Q: The target is citrate lyase acyl carrier protein from Spirochaetota, possibly one domain of it.
Target sequence: MEFIKSEAGSLESSDCLVSVEPSENFILEIVSTVDKQFHELIINDIKSTIEKFKNQHGISELPLKVKIEDRGALSFALKARVMTALSRSIKR
The starting binder is a nanobody.
Starting sequence: QVQLQESGGGLVQAGGSLRLSCVASGRIPSDAVMVWFRQAPGKERKFVAAIRLQILIYAESVKGRFTISRDNAKNTVHLQMNSLKPEDTAVYYCHSGDRETGPKYWGKGTQVTVSS

A model of the two together, with the target as the first chain:
């Protein structure tokens, strides 16, 4: 399966911008203004979404860099933006 | 019993670069969260960057300038600091913490001073 650069979301208040690009190894990069205690929740949301994507496509290794610039997105928005960006990264 | 030792701090002019290292003197799980914090004089300790496996987290104030990395073979975490600014002046601390249930360790800190 081949991948291309993609994005979803925005840098507006209460949103997040998710950027995806091909990478030799999986990398998750998060830029956030929230307190450290919320990092675990954000990470759990992202990880569950990535695992769902991998399962839907039968992927064991994800050769992508996923970058998330969070502006205080709610959990459902964060998950939706991540899934959308990942789905858009699939080359047709 | 793990001890963390930071190194690589020093005096540098604005726009310069420094590379900090944090070496552990004991076994740290490869999936442990390694964190850099910094504390300026008279200020609260602030989050800078964290790494766990393939997950990297950065404070907004350092994005695009700092890069965290980990060398499991050398039991070392690095913080590459580029485009340094006077406001980056602080003591930088390495922290190893697992989730809520794991042991937590702090280094003694290394001073970074950025002159204008």
């Amino acid at each position: 399966m081949e991948f291309i650069k993609s994005e979803a979301g925005s840098l507006e208040s209460s949103d997040c911008l998710v950027s995806v690009e091909p990478s030799e190894n999986f990398i998750l990069e998060i830029v956030s203004t929230v307190d450290k205690q919320f990092h675990e929740l954000i990470i759990n949301d992202i990880k569950s979404t990535i695992e769902k994507f991998k399962n839907q496509h039968g992927i064991s290794e994800l050769p992508l860099k996923v970058k998330i610039e969070d502006r205080g997105a709610l959990s459902f928005a964060l998950k939706a933006r991540v899934m959308t960006a990942l789905s858009r990264s699939i080359k047709r | 019993q793990v001890q963390l030792q930071e190194s690589g701090g020093g005096l540098v002019q604005a726009g310069g670069s420094l590379r900090l290292s944090c070496v552990a003197s004991g076994r740290i799980p490869s999936d442990a969260v390694m964190v850099w914090f910094r504390q300026a004089p008279g200020k609260e300790r602030k989050f800078v960057a964290a790494i766990r496996l393939q997950i990297l987290i950065y404070a907004e104030s350092v994005k695009g300038r700092f890069t965290i990395s980990r060398d499991n073979a050398k039991n070392t975490v690095h913080l590459q600091m580029n485009s340094l600014k006077p406001e980056d002046t602080a003591v930088y601390y390495c922290h190893s913490g697992d989730r809520e249930t794991g042991p937590k360790y702090w280094g003694k800190g290394t001073q970074v001073t950025v002159s204008s």
All structures and outcomes here are computed, not measured, so real binding may turn out differently from what the models predict. Trial 1 makes two substitutions in the binder, counting residues straight along the chain: V to M at position 33, in CDR1, and R to K at position 99, in CDR3. What do the old residues touch, and what happens?

A: Nothing can be said with confidence about the old contacts, because the model finds no reliable placement for the starting binder. With both substitutions, computed binding goes up by a large margin, and this design becomes the reference. M33 now sits lightly against the target's E40 and I43, while K99 lies against E40. A positive K beside a negative E makes sense, but R is positive too, so charge alone does not explain the gain. Nor can the two substitutions be separated here.

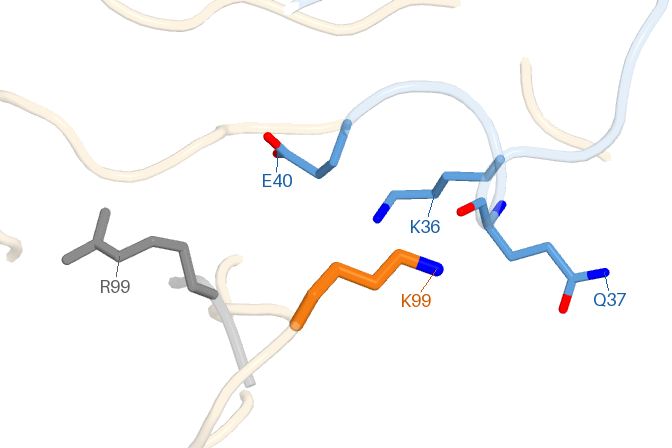
R to K at position 99, with the old side chain in gray, the new one in orange and target residues K36, Q37 and E40 in blue; the old binder is laid onto the new pose. Only one of the repeated predictions is pictured each time, with dashes for its possible hydrogen bonds; the text goes by what most predictions agree on, which may be fewer bonds.

Q: Trial 2 changes I to F at position 57, in CDR2. What is the I doing in the reference?

A: Binder residue I57 packs against I30, H39 and I43 of the target, a mostly greasy patch. With F there, computed binding goes down sharply, and the reference stays as it was. F57 still reaches the same three residues, so the loss is not one of missing partners. Nearby, the backbone hydrogen bond between binder E60 and target S32 disappears, and binder R52 no longer sits close to K47. A likely reason is size: F is bulkier than I and may not fit without disturbing its surroundings.

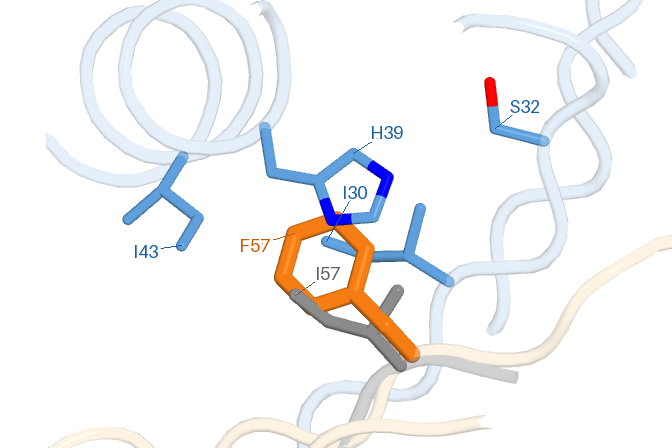
I to F at position 57, shown with target residues I30, S32, H39 and I43.

Q: Trial 3 pairs M to L at position 33 with I to T at position 55, in CDR2. What is at stake at each position?

A: M33 makes only light contact with the target's E40 and I43. I55 is more engaged, packing on L28 and I43. Together the two substitutions make the modelled interaction far weaker, so the reference is kept. The model no longer gives a placement that can be trusted, which leaves no new contacts to describe for L33 or T55. T is smaller and more polar than I, a poor match for greasy L28 and I43, and that may be part of the cause. The pair was tried together, though, so the blame cannot be assigned.

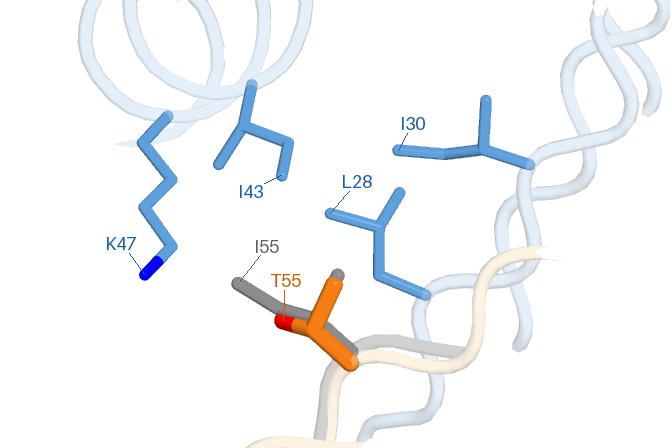
I to T at position 55, shown with target residues L28, I30, I43 and K47.

Q: Trial 4 stays among greasy side chains: I to L at position 55 and I to V at position 57. Does the target notice such mild swaps?

A: In the reference, I55 packs on L28 and I43, and I57 on I30, H39 and I43. The swaps look mild, yet the drop in computed binding is large, and the reference does not change. L55 keeps both of its partners and adds I30. V57 keeps only H39, and the framework residue F37 lets go of the target's K36. V is shorter than I, which may be why it loses I30 and I43, though the two substitutions came as a pair.

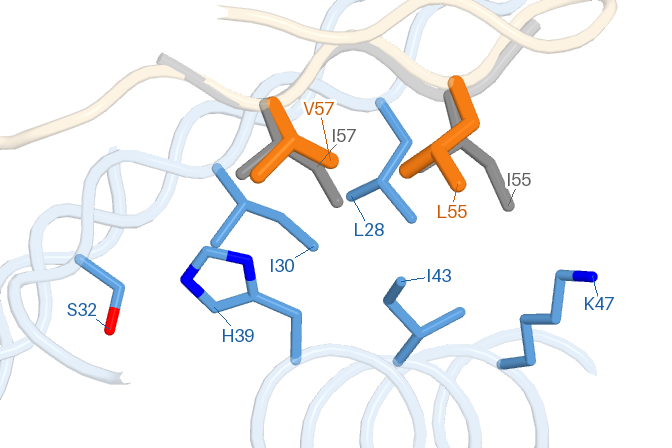
I to L at position 55 and I to V at position 57, shown with target residues L28, I30, S32, H39, I43 and K47.

Q: Trial 5 puts Y at position 57 in place of I, and Q at position 99 in place of K. What do those two residues hold in the reference?

A: I57 covers I30, H39 and I43, and K99 lies against E40. The modelled interaction gets much weaker with both replaced, and the reference carries on unchanged. No dependable pose remains from which to read contacts. Y brings extra bulk and a polar group to a mostly greasy spot, and Q gives up the positive charge facing E40. Either could contribute, and this trial cannot say how much.

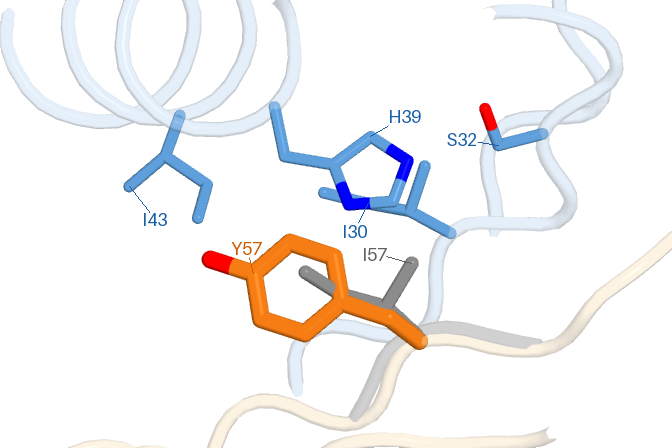
I to Y at position 57, with the variant laid onto the earlier design's pose, beside target residues I30, S32, H39 and I43.

Q: Trial 6 is a small trim: A to G at position 59, late in CDR2. Does A59 do much?

A: Very little, since it only grazes the target's S32. Computed binding holds about level, so the substitution is not carried forward. G59 lies lightly near V31 and S32. Elsewhere, binder E60 stops packing on V31, and binder D98 comes close to E40, two negative charges near each other. The likely reason for so small an effect is that A59 had little side chain to lose.

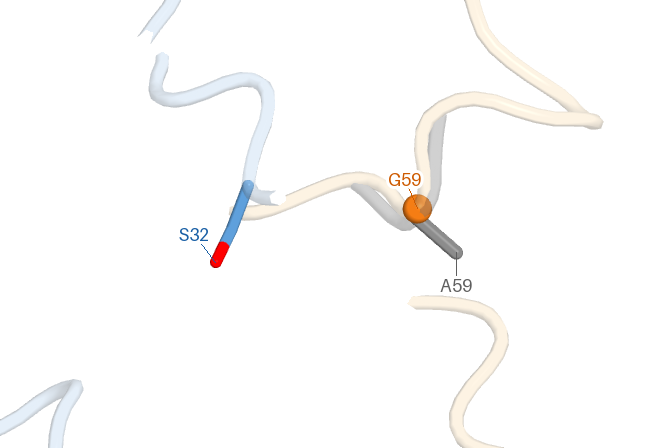
A to G at position 59, shown with target residue S32.

Q: Trial 7 goes back to positions 33 and 99, with M to K at 33 and K to P at 99. That moves the positive charge from one loop to the other. What follows?

A: M33 has its light contact with E40 and I43, and K99 its packing on E40. After the swap, the modelled interaction is about as strong as before, and the reference stays in place. K33 lightly touches H39 and E40, while P99 has no lasting contact with the target. Several other contacts go as well: V35 and F47 leave K36, and R52 loses its salt bridge with E40. Perhaps the new positive charge near E40 makes up for some of this, but the pair cannot show which substitution helps or hurts.

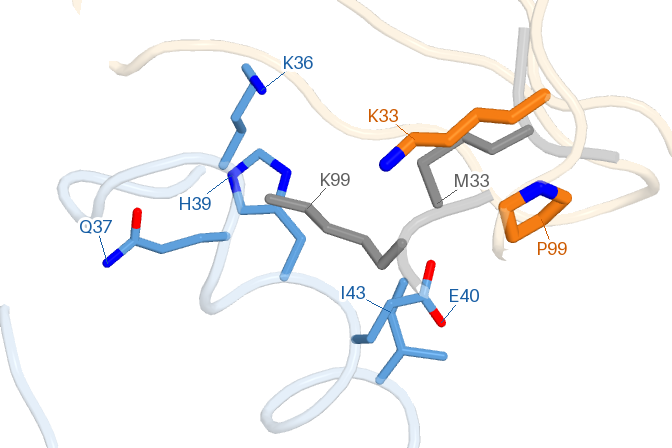
M to K at position 33 and K to P at position 99, shown with target residues K36, Q37, H39, E40 and I43.

Q: Trial 8 tests position 33 alone, M to A. Is a light contact worth anything?

A: M33 touches E40 and I43 only lightly, yet computed binding goes down plainly when it becomes A, and the reference is retained. A33 has no lasting contact with the target. Binder R52 also moves away from K47, which removes a closeness of like charges and so should not hurt by itself. The simplest reading is size: A is too short to replace what M reaches.

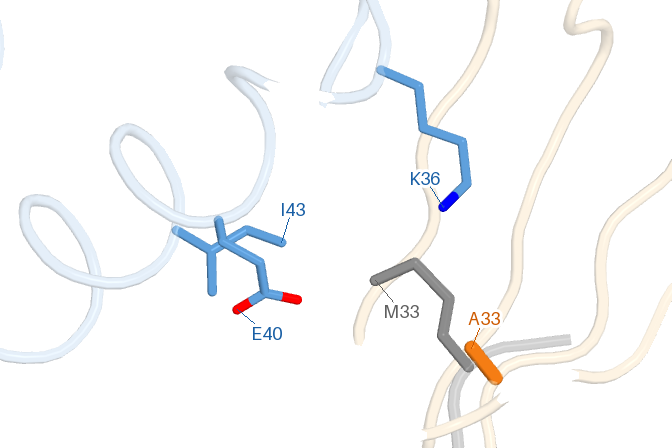
M to A at position 33, shown with target residues K36, E40 and I43.

Q: Trial 9 alters two neighbors in CDR2, L to I at position 56 and Y to W at position 58. What do they contribute?

A: Both bind in two ways. The backbone of L56 hydrogen-bonds with the backbones of L28 and I30, and that of Y58 with I30 and S32. Both side chains pack on E29. With the substitutions, the modelled interaction becomes clearly weaker, and the reference remains. All of those backbone bonds survive, but neither side chain packs on E29 any longer, and W58 lies against V31 instead. Binder D98 also comes near E40, like charge to like. Lost packing on E29 is a plausible cause, shared between the two positions.

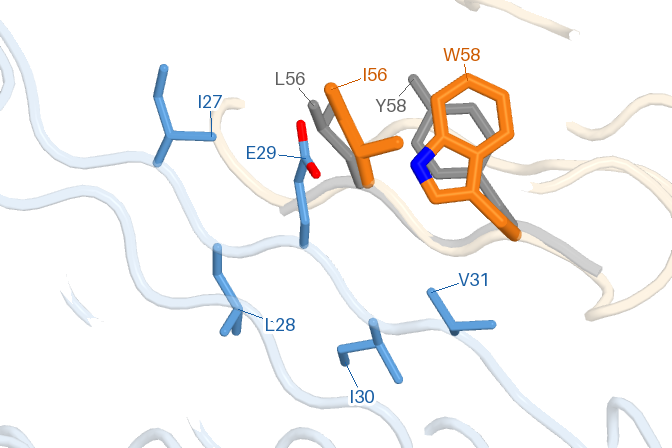
L to I at position 56 and Y to W at position 58, shown with target residues I27, L28, E29, I30 and V31.

Q: Trial 10 introduces a charge at position 56, L to E, along with K to N at position 99. What are the neighbors there?

A: L56 packs on the negatively charged E29, besides its backbone bonds with L28 and I30, and K99 packs on E40. Computed binding falls a long way, and the reference is not replaced. The pose is no longer reliable, so the new contacts are unknown. E56 would put a negative charge beside E29, and N99 would remove a positive one near E40. Both changes are unfavorable on charge, and they cannot be told apart.

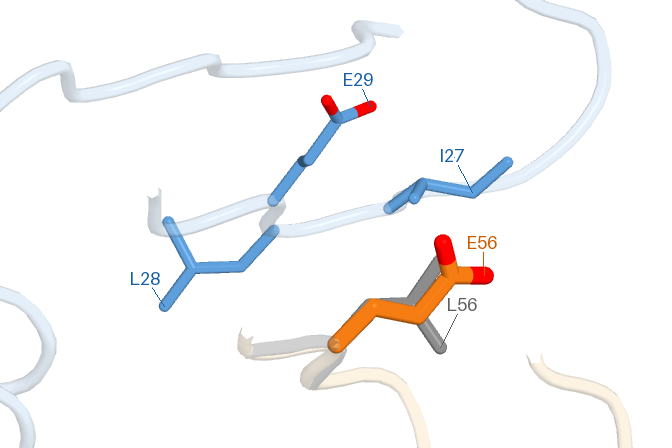
L to E at position 56, shown with target residues I27, L28 and E29.

Q: Trial 11 combines Y to H at position 58 with K to L at position 99. What changes?

A: Y58 packs on E29 and forms backbone bonds with I30 and S32, while K99 packs on E40. The combination brings a plain loss of predicted strength, leaving the reference as it is. H58 keeps the backbone bonds but not the packing on E29. L99 still packs on E40, though without a charge to offer it. The smaller ring at position 58 may cover E29 less well, but the missing charge at 99 could matter too.

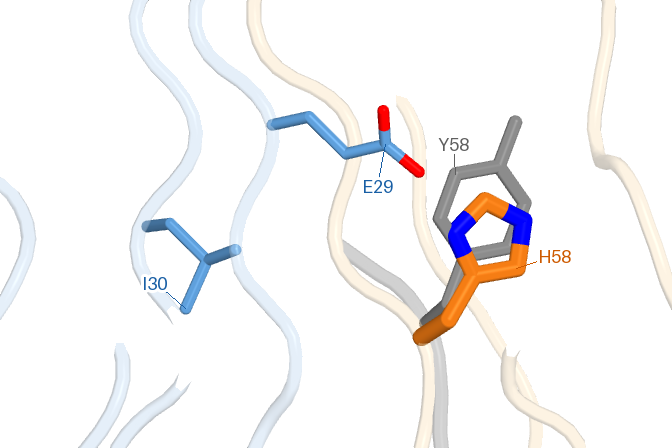
Y to H at position 58, shown with target residues E29 and I30.

Q: Trial 12 swaps I for W at position 55 and Y for L at position 58. Can a large ring serve at 55?

A: I55 fits against L28 and I43, and Y58 packs on E29 beside its backbone bonds with I30 and S32. The modelled interaction becomes very much weaker, and the reference holds its place. The model offers no trustworthy pose for the variant. W is far larger than I and may not fit in that spot, while L lacks the aromatic ring of Y. The two effects remain mixed.

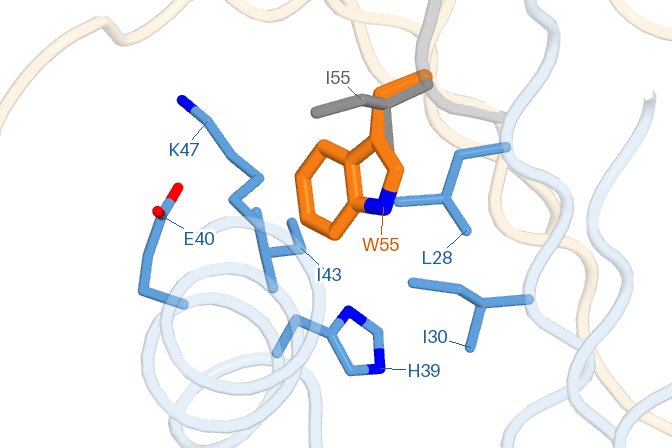
I to W at position 55, with the variant laid onto the earlier design's pose, beside target residues L28, I30, H39, E40, I43 and K47.

Q: Trial 13 makes a single substitution, I to R at position 57. How does a charge fare there?

A: I57 packs on I30, H39 and I43. With R in its place, computed binding drops steeply, and the reference is unchanged. The pose is lost to confident modelling, so R57 has no contacts to report. Here the effect belongs to one substitution. A long, charged side chain is a poor partner for I30 and I43, which is the likely reason.

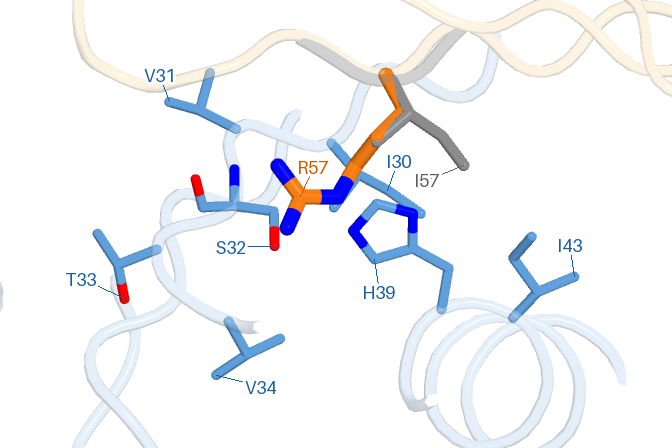
I to R at position 57, with the variant laid onto the earlier design's pose, beside target residues I30, V31, S32, T33, V34, H39 and I43.

Q: Trial 14 changes R to P at position 52, in CDR2, and K to L at position 99. What does R52 do?

A: R52 forms a salt bridge with E40, although it also sits near K47, which carries the same charge. K99 packs on E40 as well. With both replaced, the modelled interaction weakens greatly, so the reference stands. No firm pose is left to examine. Two positive charges near E40 are gone at once, which may explain much of the loss. L99 kept a readable pose in trial 11, which draws suspicion toward P52 without proving it.

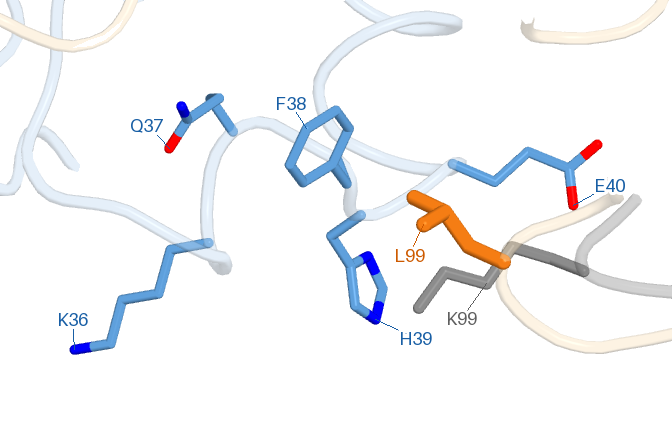
K to L at position 99, shown with target residues K36, Q37, F38, H39 and E40.

Q: Trial 15 places W at both 57 and 58, replacing I and Y. What happens with two large rings side by side?

A: The old pair divides the work: I57 packs on I30, H39 and I43, while Y58 packs on E29 and bonds through its backbone with I30 and S32. Computed binding goes down by a wide margin, and the reference is kept. Again the model gives no pose worth reading. W58 also appeared in trial 9, where the loss was milder, so the bulk of W57 is the likelier problem, though that remains an inference.

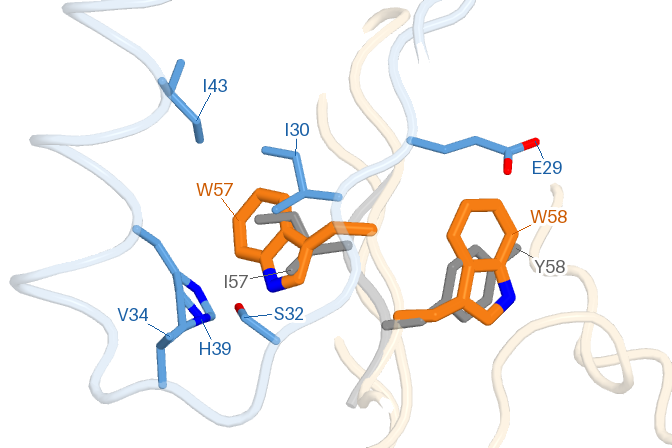
I to W at position 57 and Y to W at position 58, shown with target residues E29, I30, S32, V34, H39 and I43.

Q: Trial 16 substitutes Q for V at position 35, in CDR1. What does V35 touch?

A: It packs on the target's K36. With Q there, computed binding goes up plainly, and this design becomes the new reference. Oddly, Q35 has no lasting contact with the target, so the gain comes with one contact fewer. The contacts do not explain it.

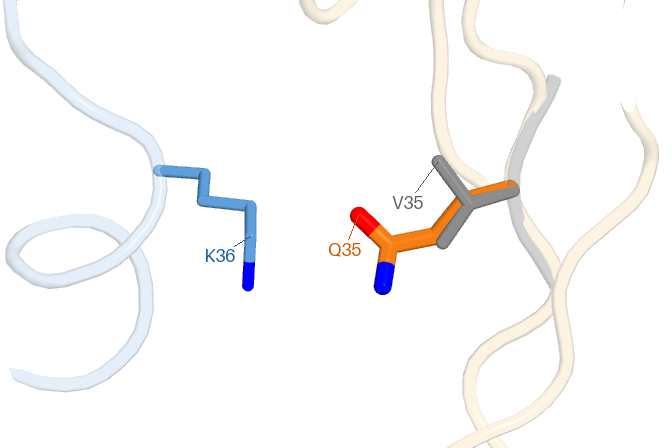
V to Q at position 35, shown with target residue K36.

Q: Trial 17 builds on that reference with L to Q at position 56 and I to L at position 57. What do these residues do now?

A: Their roles are the same as before: L56 packs on E29 and bonds through its backbone with L28 and I30, and I57 packs on I30, H39 and I43. The substitutions cost a great deal of predicted strength, and the reference with Q35 stays. No contacts can be read with confidence. L57 is as greasy as I57 but differently branched, and Q56 is more polar than L. Either might upset the fit.

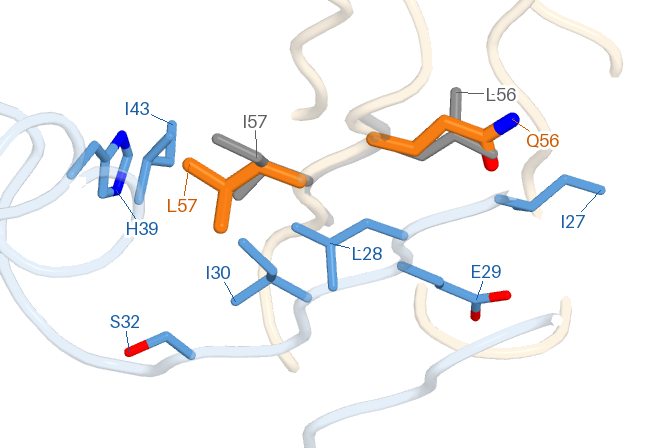
L to Q at position 56 and I to L at position 57, shown with target residues I27, L28, E29, I30, S32, H39 and I43.

Q: Trial 18 turns to CDR3, with G to Y at position 97 and K to H at position 99. Do the old residues touch the target?

A: Not steadily. G97 has no lasting contact, and in the present reference K99 has none either. With both substitutions the modelled interaction gets plainly stronger, and the design becomes the reference. Y97 packs on E40 and hydrogen-bonds to it, while H99 stays without steady contact. Binder E100 now packs on E40 too, despite the like charges. The new contacts of Y97 are the likeliest source of the gain, but H99 came along with it.

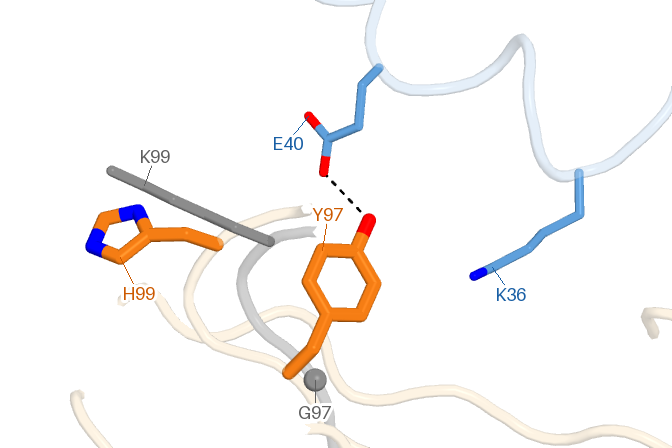
G to Y at position 97 and K to H at position 99, shown with target residues K36 and E40.

Q: Which design is the best overall, and how does it differ from the start?

A: It is the design from trial 18, with M33, Q35, Y97 and H99 in place of V, V, G and R. Its computed binding is far above that of the starting binder, and its predicted pose is confident.
Final sequence: QVQLQESGGGLVQAGGSLRLSCVASGRIPSDAMMQWFRQAPGKERKFVAAIRLQILIYAESVKGRFTISRDNAKNTVHLQMNSLKPEDTAVYYCHSYDHETGPKYWGKGTQVTVSS

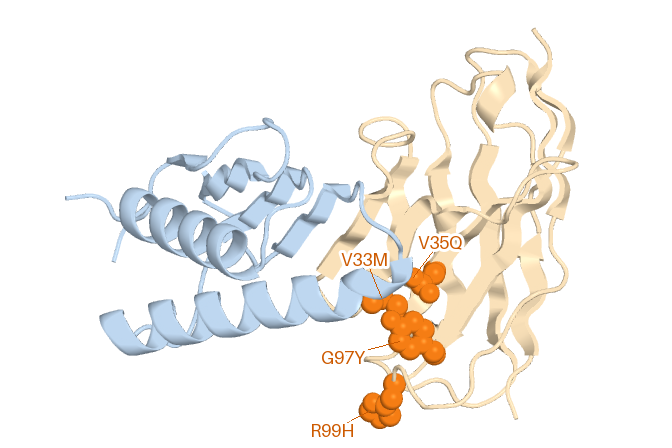
The whole final complex, with the target in pale blue, the binder in pale orange and the side chains that differ from the start as orange spheres.

Q: What does this target want from a binder?

A: The predictions favor a CDR2 that runs along the target strand from L28 to S32. The backbones of Q54, L56, Y58 and E60 bond with it, while I55 and I57 fill the greasy ground around L28, I30 and I43. Position 57 is the strictest. F and R each fail there alone, and V, L, Y and W fail in combinations, so keep I. Position 55 also favors I, though T, L and W were only tried alongside other substitutions. L56 and Y58 are best kept for their packing on E29, with the same caution, and a negative charge at 56 looks especially risky.

Around E40, the predictions favor a positive R52 and an aromatic Y97 that can also hydrogen-bond. P at 52 is best avoided, though it was tested only with L99. Position 33 favors a longer side chain such as M over A. Position 99 seems more flexible, since P and H both appear in designs that hold level or improve, but always with a partner substitution. G is tolerated at 59, and Q is favored at 35 for reasons the contacts leave open.